# Designing a minibinder against serine acetyltransferase

The target is serine acetyltransferase from the Terrabacteria group.

Target sequence: MSHRGAVIINPKTVIGDNINIATGVTIGQTNRGEKQGCPVIGNRVWIGTNAVIVGKITIGDDVLIAPNSYVNVDIPSHSVVVGNPAKIMPRENATEGYINNIV

Starting binder sequence: KVYIEAYKSADPTLFRLGSIPVKPPSEAVREQVLSSPRPYFRARGTLRRRDGRFVLEADSIEPLR

In silico complex, binder last:
Amino acid sequence: MSHRGAVIINPKTVIGDNINIATGVTIGQTNRGEKQGCPVIGNRVWIGTNAVIVGKITIGDDVLIAPNSYVNVDIPSHSVVVGNPAKIMPRENATEGYINNIV
Amino acid sequence: KVYIEAYKSADPTLFRLGSIPVKPPSEAVREQVLSSPRPYFRARGTLRRRDGRFVLEADSIEPLR
């Protein structure tokens, strides 16, 4: 079977409730500069395969982070986040159907 | 609750999903995961800090693909 990416979560990260973390995700700190520190992540956040979330940033509630996204800026609640660099698209109920969808 | 979707460890002496240590809900579930031919699982549980790292204390673990 193919091996694939680790899930790496810096233990200083603050993580809320109803969070989905896919394989290959890195949640980590930025070592220096004005955003030095680790993320604070709210509730109902879906984090897709290989997404990277770094730095002292706040991710709100009801946020869908698409696979392969690179997130190093604050993300408002009710957002879909895509790409590197990340593009933030407002979306009501962004995570509806994603977090409790067990296959 | 936190969900992690990842590959089980190739090392059967380690119970991890994608490098995250996992406390299975029971020995029966642990054995089901280790003996399964499927490599990829979705675990639900509480993410706890232990010894300076996160551990998922799972209340369910199901194959995903």

All structures and changes in binding described here are computed predictions, not experimental observations.

## The binder's first strand

Binder V2, on the first strand, rests against target I19. What happens when V2L lengthens this side chain?

Prediction: The design comes out far behind the starting sequence, which remains the working design. L2 reaches target I15 and I21 as well as I19, but binder Y3, Y40 and F54 lose touch with target I99, T23 and I15, respectively. Leucine may make room for itself at the expense of packing elsewhere.

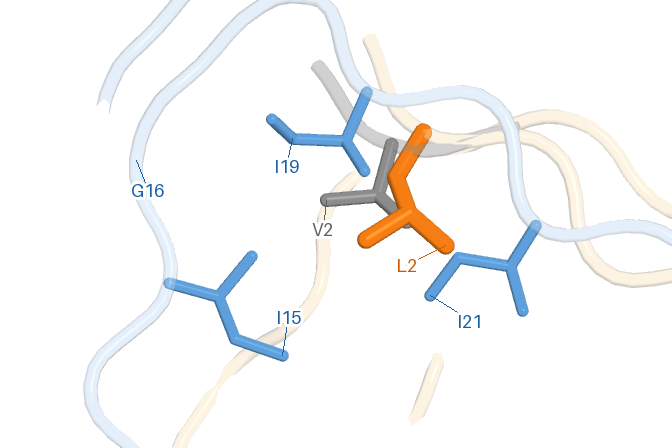
V2L beside target I15, I19 and I21, with the old side chain gray, the new one orange and target residues blue. In every panel, a dashed line is a polar contact in that particular model; the text counts only contacts that most of the models share.

Further along, binder E5 pairs its backbone with target I21 and T23. How does an aromatic ring fare here, in E5Y?

Prediction: Binding is expected to weaken. Y5 keeps the pairing and lies against target N20, hydrogen bonding to it, while binder R42 loses its own bond to N20 and binder Y3 leaves target I99. The ring seems to displace existing interactions.

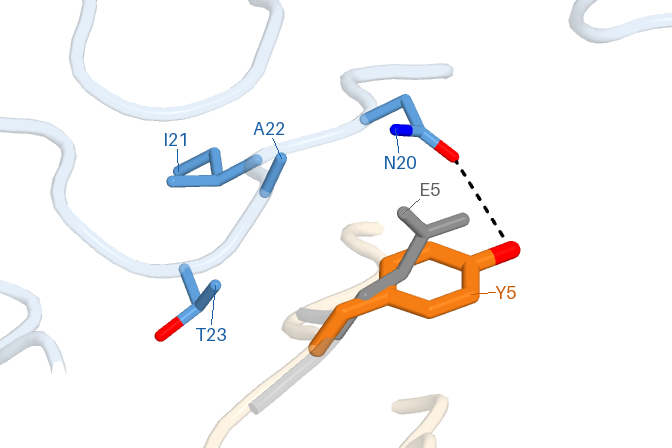
E5Y with target N20, I21, A22 and T23.

## The target's N-terminal stretch

Binder P39 sits in a loop and has no lasting contact with the target. Does P39T make a difference?

Prediction: Computed binding is essentially unchanged, and proline stays. T39 only grazes target R4, probably too lightly to matter.

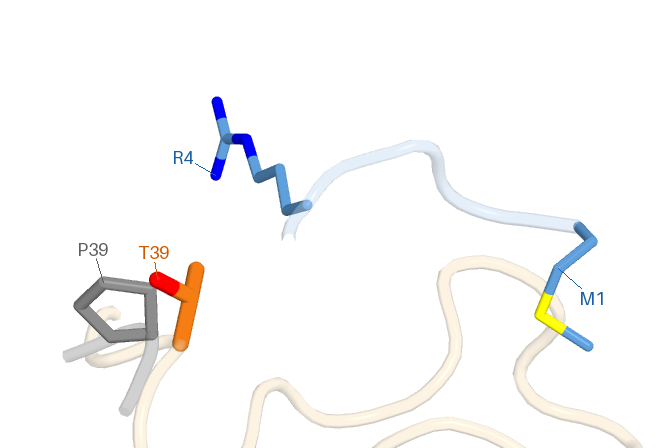
P39T with target M1 and R4.

On the binder's third strand, I20 leans on target V7 and I9. What follows from trimming it to a methyl group with I20A?

Prediction: The substitution is predicted to weaken binding. A20 still meets target V7 but misses I9, and binder F54 loses target I15. Alanine likely covers too little of this hydrophobic patch.

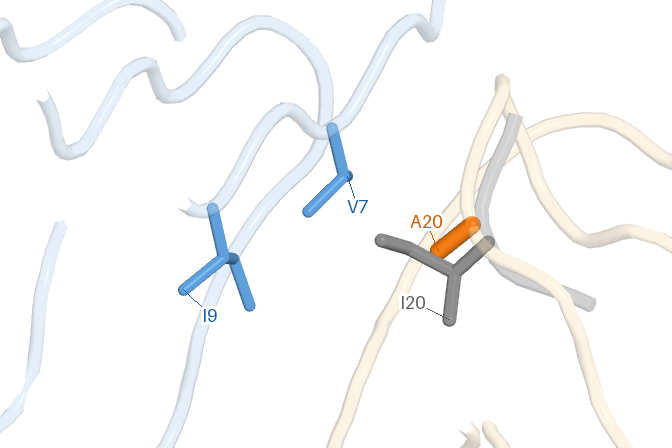
I20A with target V7 and I9.

Binder G18, in a loop, brushes target G5, A6 and V7. What does a long, charged side chain do here, in G18R?

Prediction: The design falls far behind, and its placement on the target is too uncertain to assign contacts. Arginine may not fit so close to the target, or the loop may need a backbone shape that glycine adopts more easily.

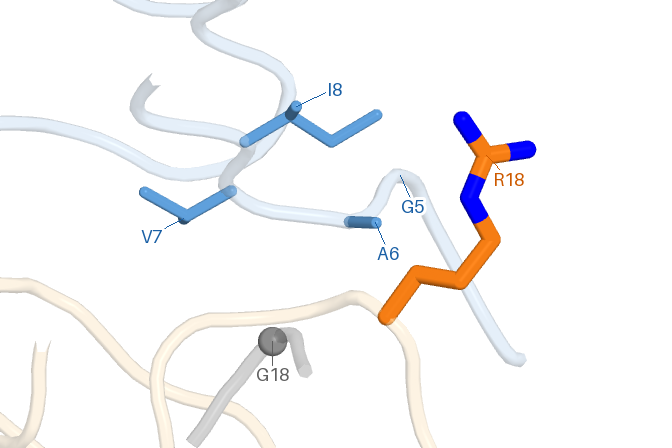
G18R laid onto the earlier design's pose, with target G5, A6, V7 and I8.

## The binder's fourth strand

Binder L47 makes only glancing contact with target I9 and I15. How does the larger ring of L47F suit this spot?

Prediction: Modelled binding weakens. F47 does settle against both isoleucines, but binder F54 loses target N10. The added bulk may disturb F54, which already covers this surface.

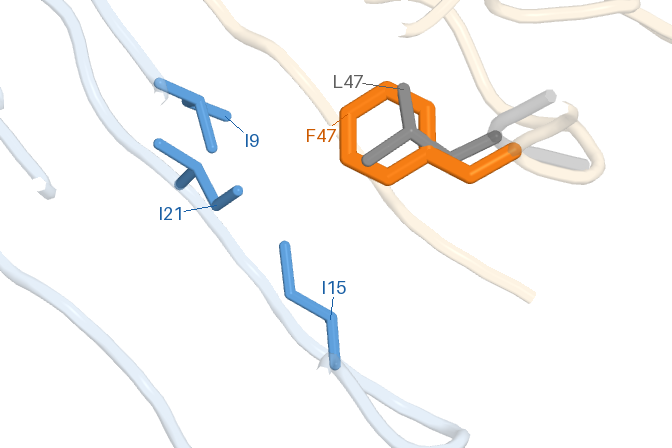
L47F with target I9, I15 and I21.

Binder R42 hydrogen bonds to target N20 and the backbone of I99, and lies against target I102. What comes of R42W?

Prediction: A large loss of binding is predicted, with no reliable arrangement of the complex. A rigid indole probably cannot reproduce the reach and hydrogen bonding of arginine.

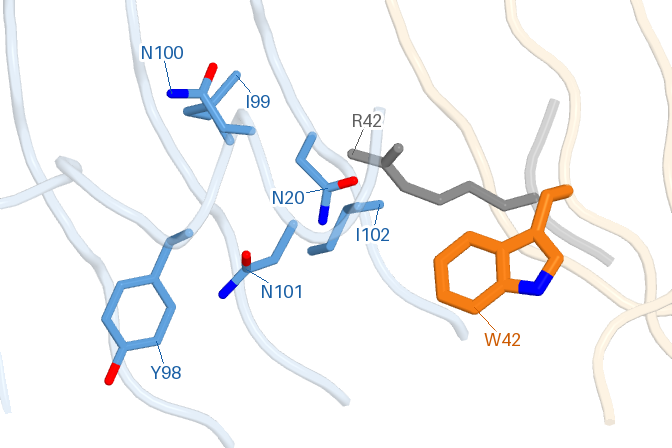
R42W with target N20, I99, N100 and I102.

Binder R49 donates hydrogen bonds to the backbone of target P11 and T13. How does the same exchange, R49W, play out here?

Prediction: This design also lands far behind, without a dependable binding position. Arginine is well suited to exposed backbone carbonyls, and those bonds may help anchor the binder to this target loop.

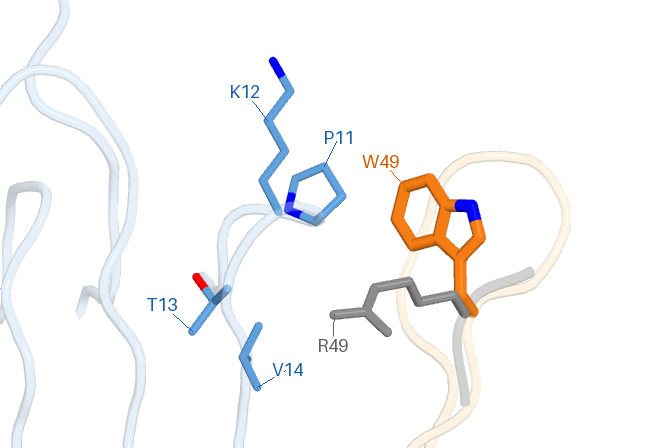
R49W with target P11, K12, T13 and V14.

## Around target R4, V7 and I9

Return to binder I20, which touches target V7 and I9. What if I20V removes one carbon but keeps the branched shape?

Prediction: The design comes out about level and is not adopted. V20 holds target V7 and gives up I9. Since alanine also lost I9 yet fared worse, sufficient bulk against V7 may matter more than reaching I9.

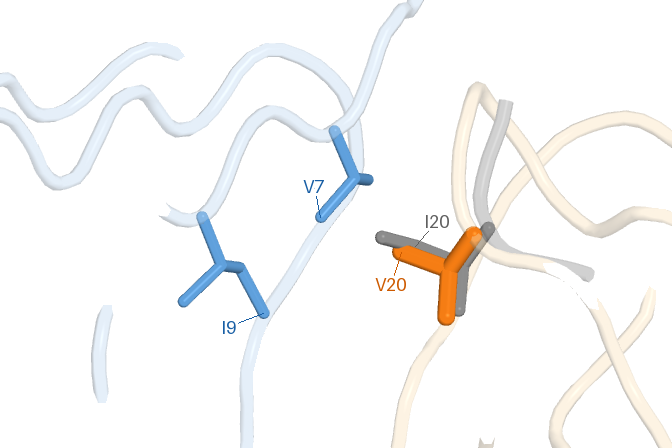
I20V with target V7 and I9.

Binder Y7, on the first strand, lies along target R4. What does a flexible chain do in place of the ring, in Y7M?

Prediction: Expected binding hardly moves, so tyrosine stays. M7 contacts target R4 and G5 and forms a backbone hydrogen bond with G5. Binder S19 also gains a backbone bond with target V7, and binder F54 meets target T13. These additions do not explain the flat result.

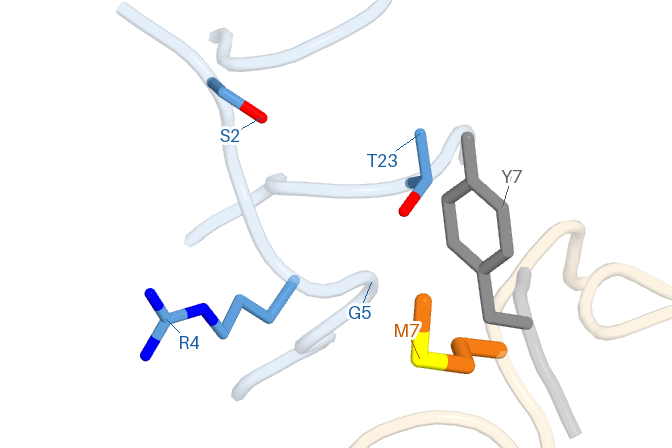
Y7M with target S2, R4, G5 and T23.

Binder L47 still just skims target I9 and I15. What about the largest aromatic side chain, with L47W?

Prediction: It comes out behind the working design. W47 presses on both isoleucines, while binder F54 loses target I15. Both rings tried here cost F54 a contact, which suggests competition for space.

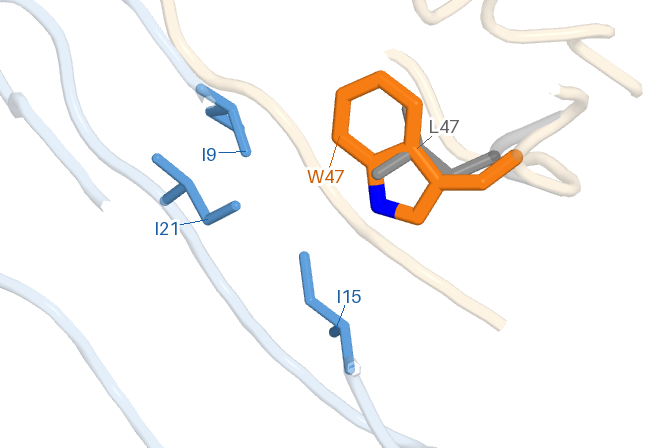
L47W with target I9, I15 and I21.

## Target N20 and the C-terminal loop

Binder R42 links target N20 with I99 and I102. What does reversing its charge with R42E do?

Prediction: Binding is predicted to weaken greatly, and no trustworthy placement emerges. Glutamate is shorter than arginine and cannot donate a hydrogen bond from its charged side chain, which may leave this link unmade.

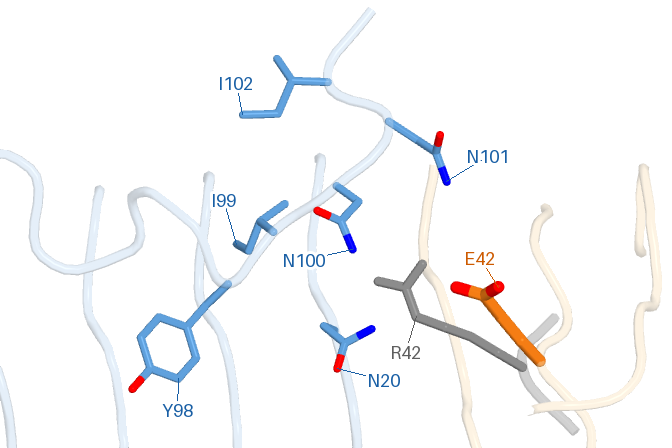
R42E with target N20, I99, N100 and I102.

## The binder loop beside target A6 and V7

Binder S19 lightly touches target A6 and V7. What happens when S19G removes its side chain?

Prediction: The substitution is predicted to strengthen binding, and this becomes the working design. G19 has no persistent target contact, and binder I20 loses target I9, so the contacts do not account for the gain. Glycine may let the loop take a less strained shape.

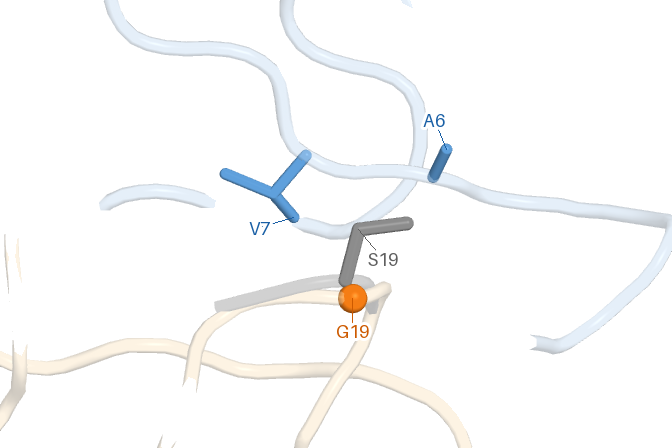
S19G with target A6 and V7.

## Along the target strand, from D17 to T23

With S19G in place, binder Y40 on the fourth strand rests on target T23. How does Y40E compare?

Prediction: The design falls behind. E40 scarcely reaches target T23. The broad ring probably shields the threonine better than a carboxylate, which prefers to stay in water.

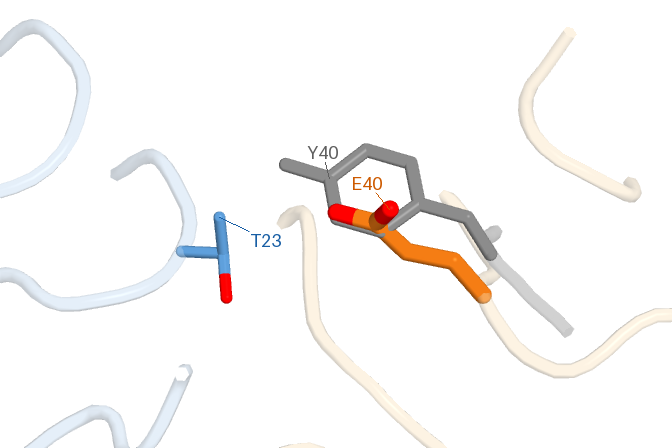
Y40E with target T23.

In the working design, binder E5 hydrogen bonds to target N20 besides pairing with the backbone of I21 and T23. What does the nonpolar substitution E5M bring?

Prediction: Weaker binding is expected. M5 keeps the pairing and touches target N20, I21 and A22, but the hydrogen bond to N20 goes, and binder Y3 loses target I99. Like tyrosine before it, methionine seems to unsettle the polar network around N20.

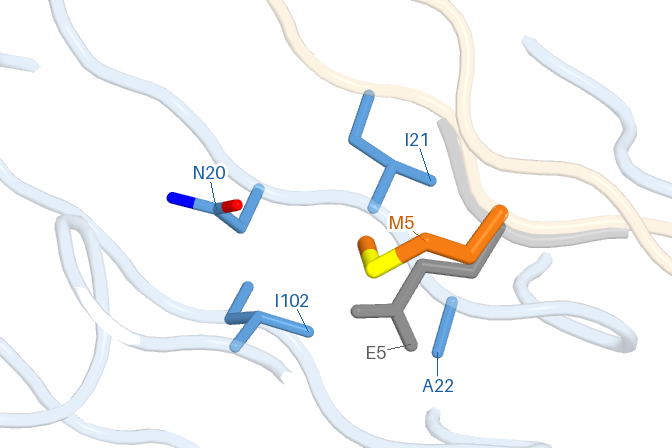
E5M with target N20, I21, A22 and I102.

Binder Y3 pairs its backbone with target I19 and I21, while its side chain lies against target N20 and I99 and hydrogen bonds to N100. What is the effect of Y3L?

Prediction: The design comes out far behind. L3 retains the backbone bonds and the contact with target N20 but loses I99 and N100, and binder R42 no longer bonds to N20. Tyrosine's length appears to tie the paired strands to the target's C-terminal loop.

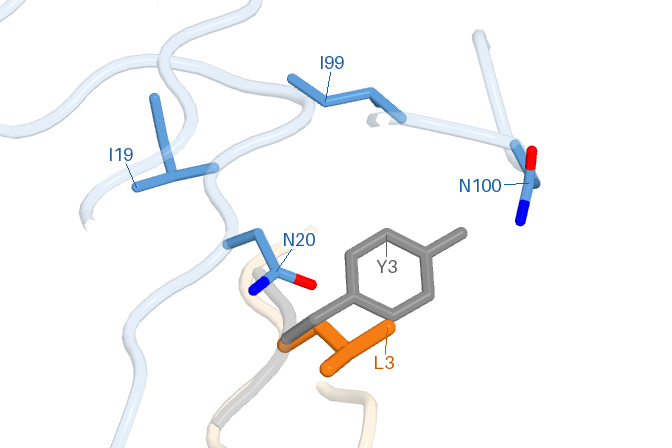
Y3L with target I19, N20, I99 and N100.

At the binder's N-terminus, K1 uses its backbone to hydrogen bond with target D17, N18 and I19. Does shortening the side chain with K1S matter?

Prediction: It comes out ahead, and K1S joins S19G in the working design. S1 makes the same backbone bonds, so the contacts leave the gain unexplained. A small, neutral side chain may simply be easier to accommodate.

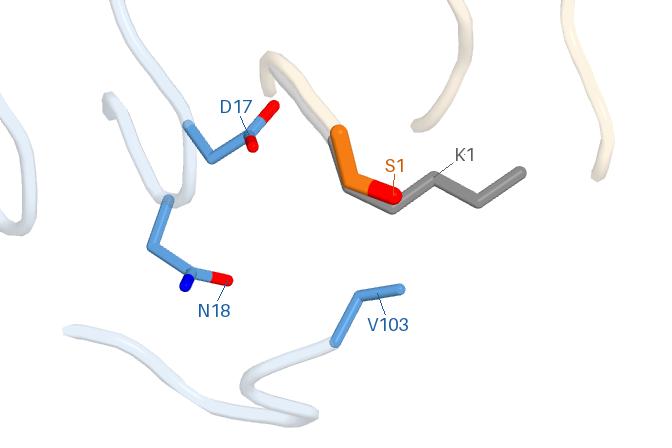
K1S with target D17, N18 and V103.

Binder R42 now has just its hydrogen bond to target N20. How does the nonpolar R42L fare in this setting?

Prediction: Modelled binding weakens. L42 loses that bond and only brushes target N100, although binder Y3 gains contact with N100. Together with tryptophan and glutamate, this points to a preference for a long, flexible hydrogen bond donor.

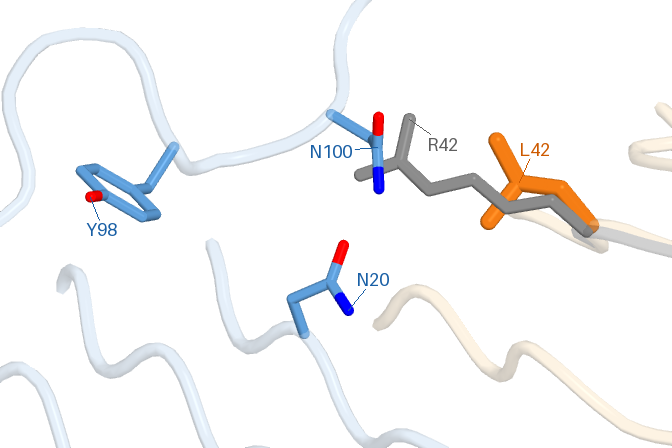
R42L with target N20, Y98 and N100.

## The binder's third strand

Binder I20 now touches only target V7. What happens if I20G takes the side chain away?

Prediction: The design drops far behind. G20 makes no sustained contact, and the binder shifts on the target. Binder I4 picks up target V7 and I21, but binder Y3 loses target I99, and binder E5 trades its bond to target N20 for contact with A22. With valine level and alanine behind, hydrophobic bulk here seems to help seat the binder.

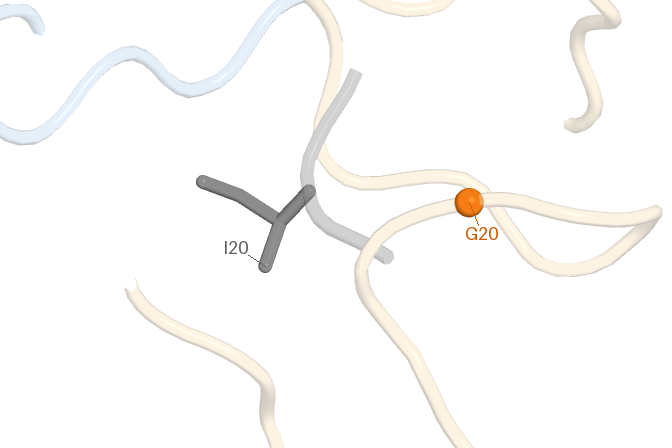
I20G, with the old binder laid onto the new pose and no target residue near enough to draw.

## The whole interface

The best design carries K1S and S19G. It comes out far ahead of the start in the prediction, and its interface is modelled with confidence.

Final binder sequence: SVYIEAYKSADPTLFRLGGIPVKPPSEAVREQVLSSPRPYFRARGTLRRRDGRFVLEADSIEPLR

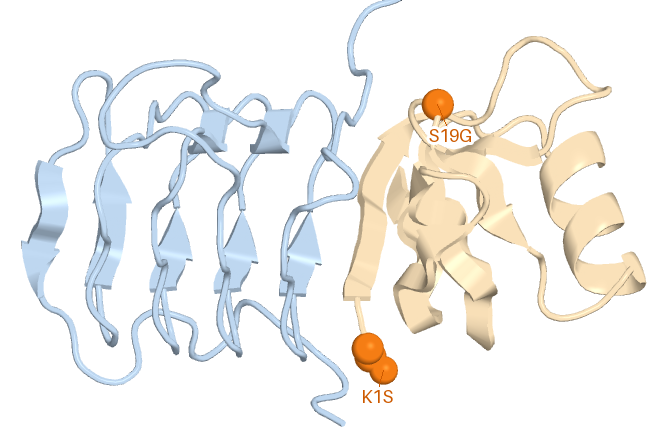
The final complex, with the target pale blue, the binder pale orange and the changes from the start, K1S and S19G, as orange spheres.

The predictions favor a binder whose residues 1, 3 and 5 make backbone hydrogen bonds along target D17 to T23. That pairing needs suitable side chains: compact V2 against target I19, aromatic Y3 reaching target I99, and polar E5 and R42 bonding to target N20.

Around this core, they favor a branched hydrophobic residue, isoleucine or valine, at binder position 20 against target V7, the ring of binder Y40 on target T23, and binder R49 bonding to the backbone of target P11 and T13. Binder F54, never itself varied, covers target I9, N10 and P11. Small residues suit the binder's loops: serine at 1, glycine at 19, and glycine at 18, whose backbone bonds to target V7 in the final model. Binder positions 7 and 39 tolerate the substitutions tried.

The changes to avoid in the binder are extra bulk at 2, 18 or 47, shrinking 20 below valine, and giving up the tyrosines at 3 and 40, the glutamate at 5 or the arginines at 42 and 49. On this target, a side chain that gains contacts while other residues lose theirs tends to weaken predicted binding.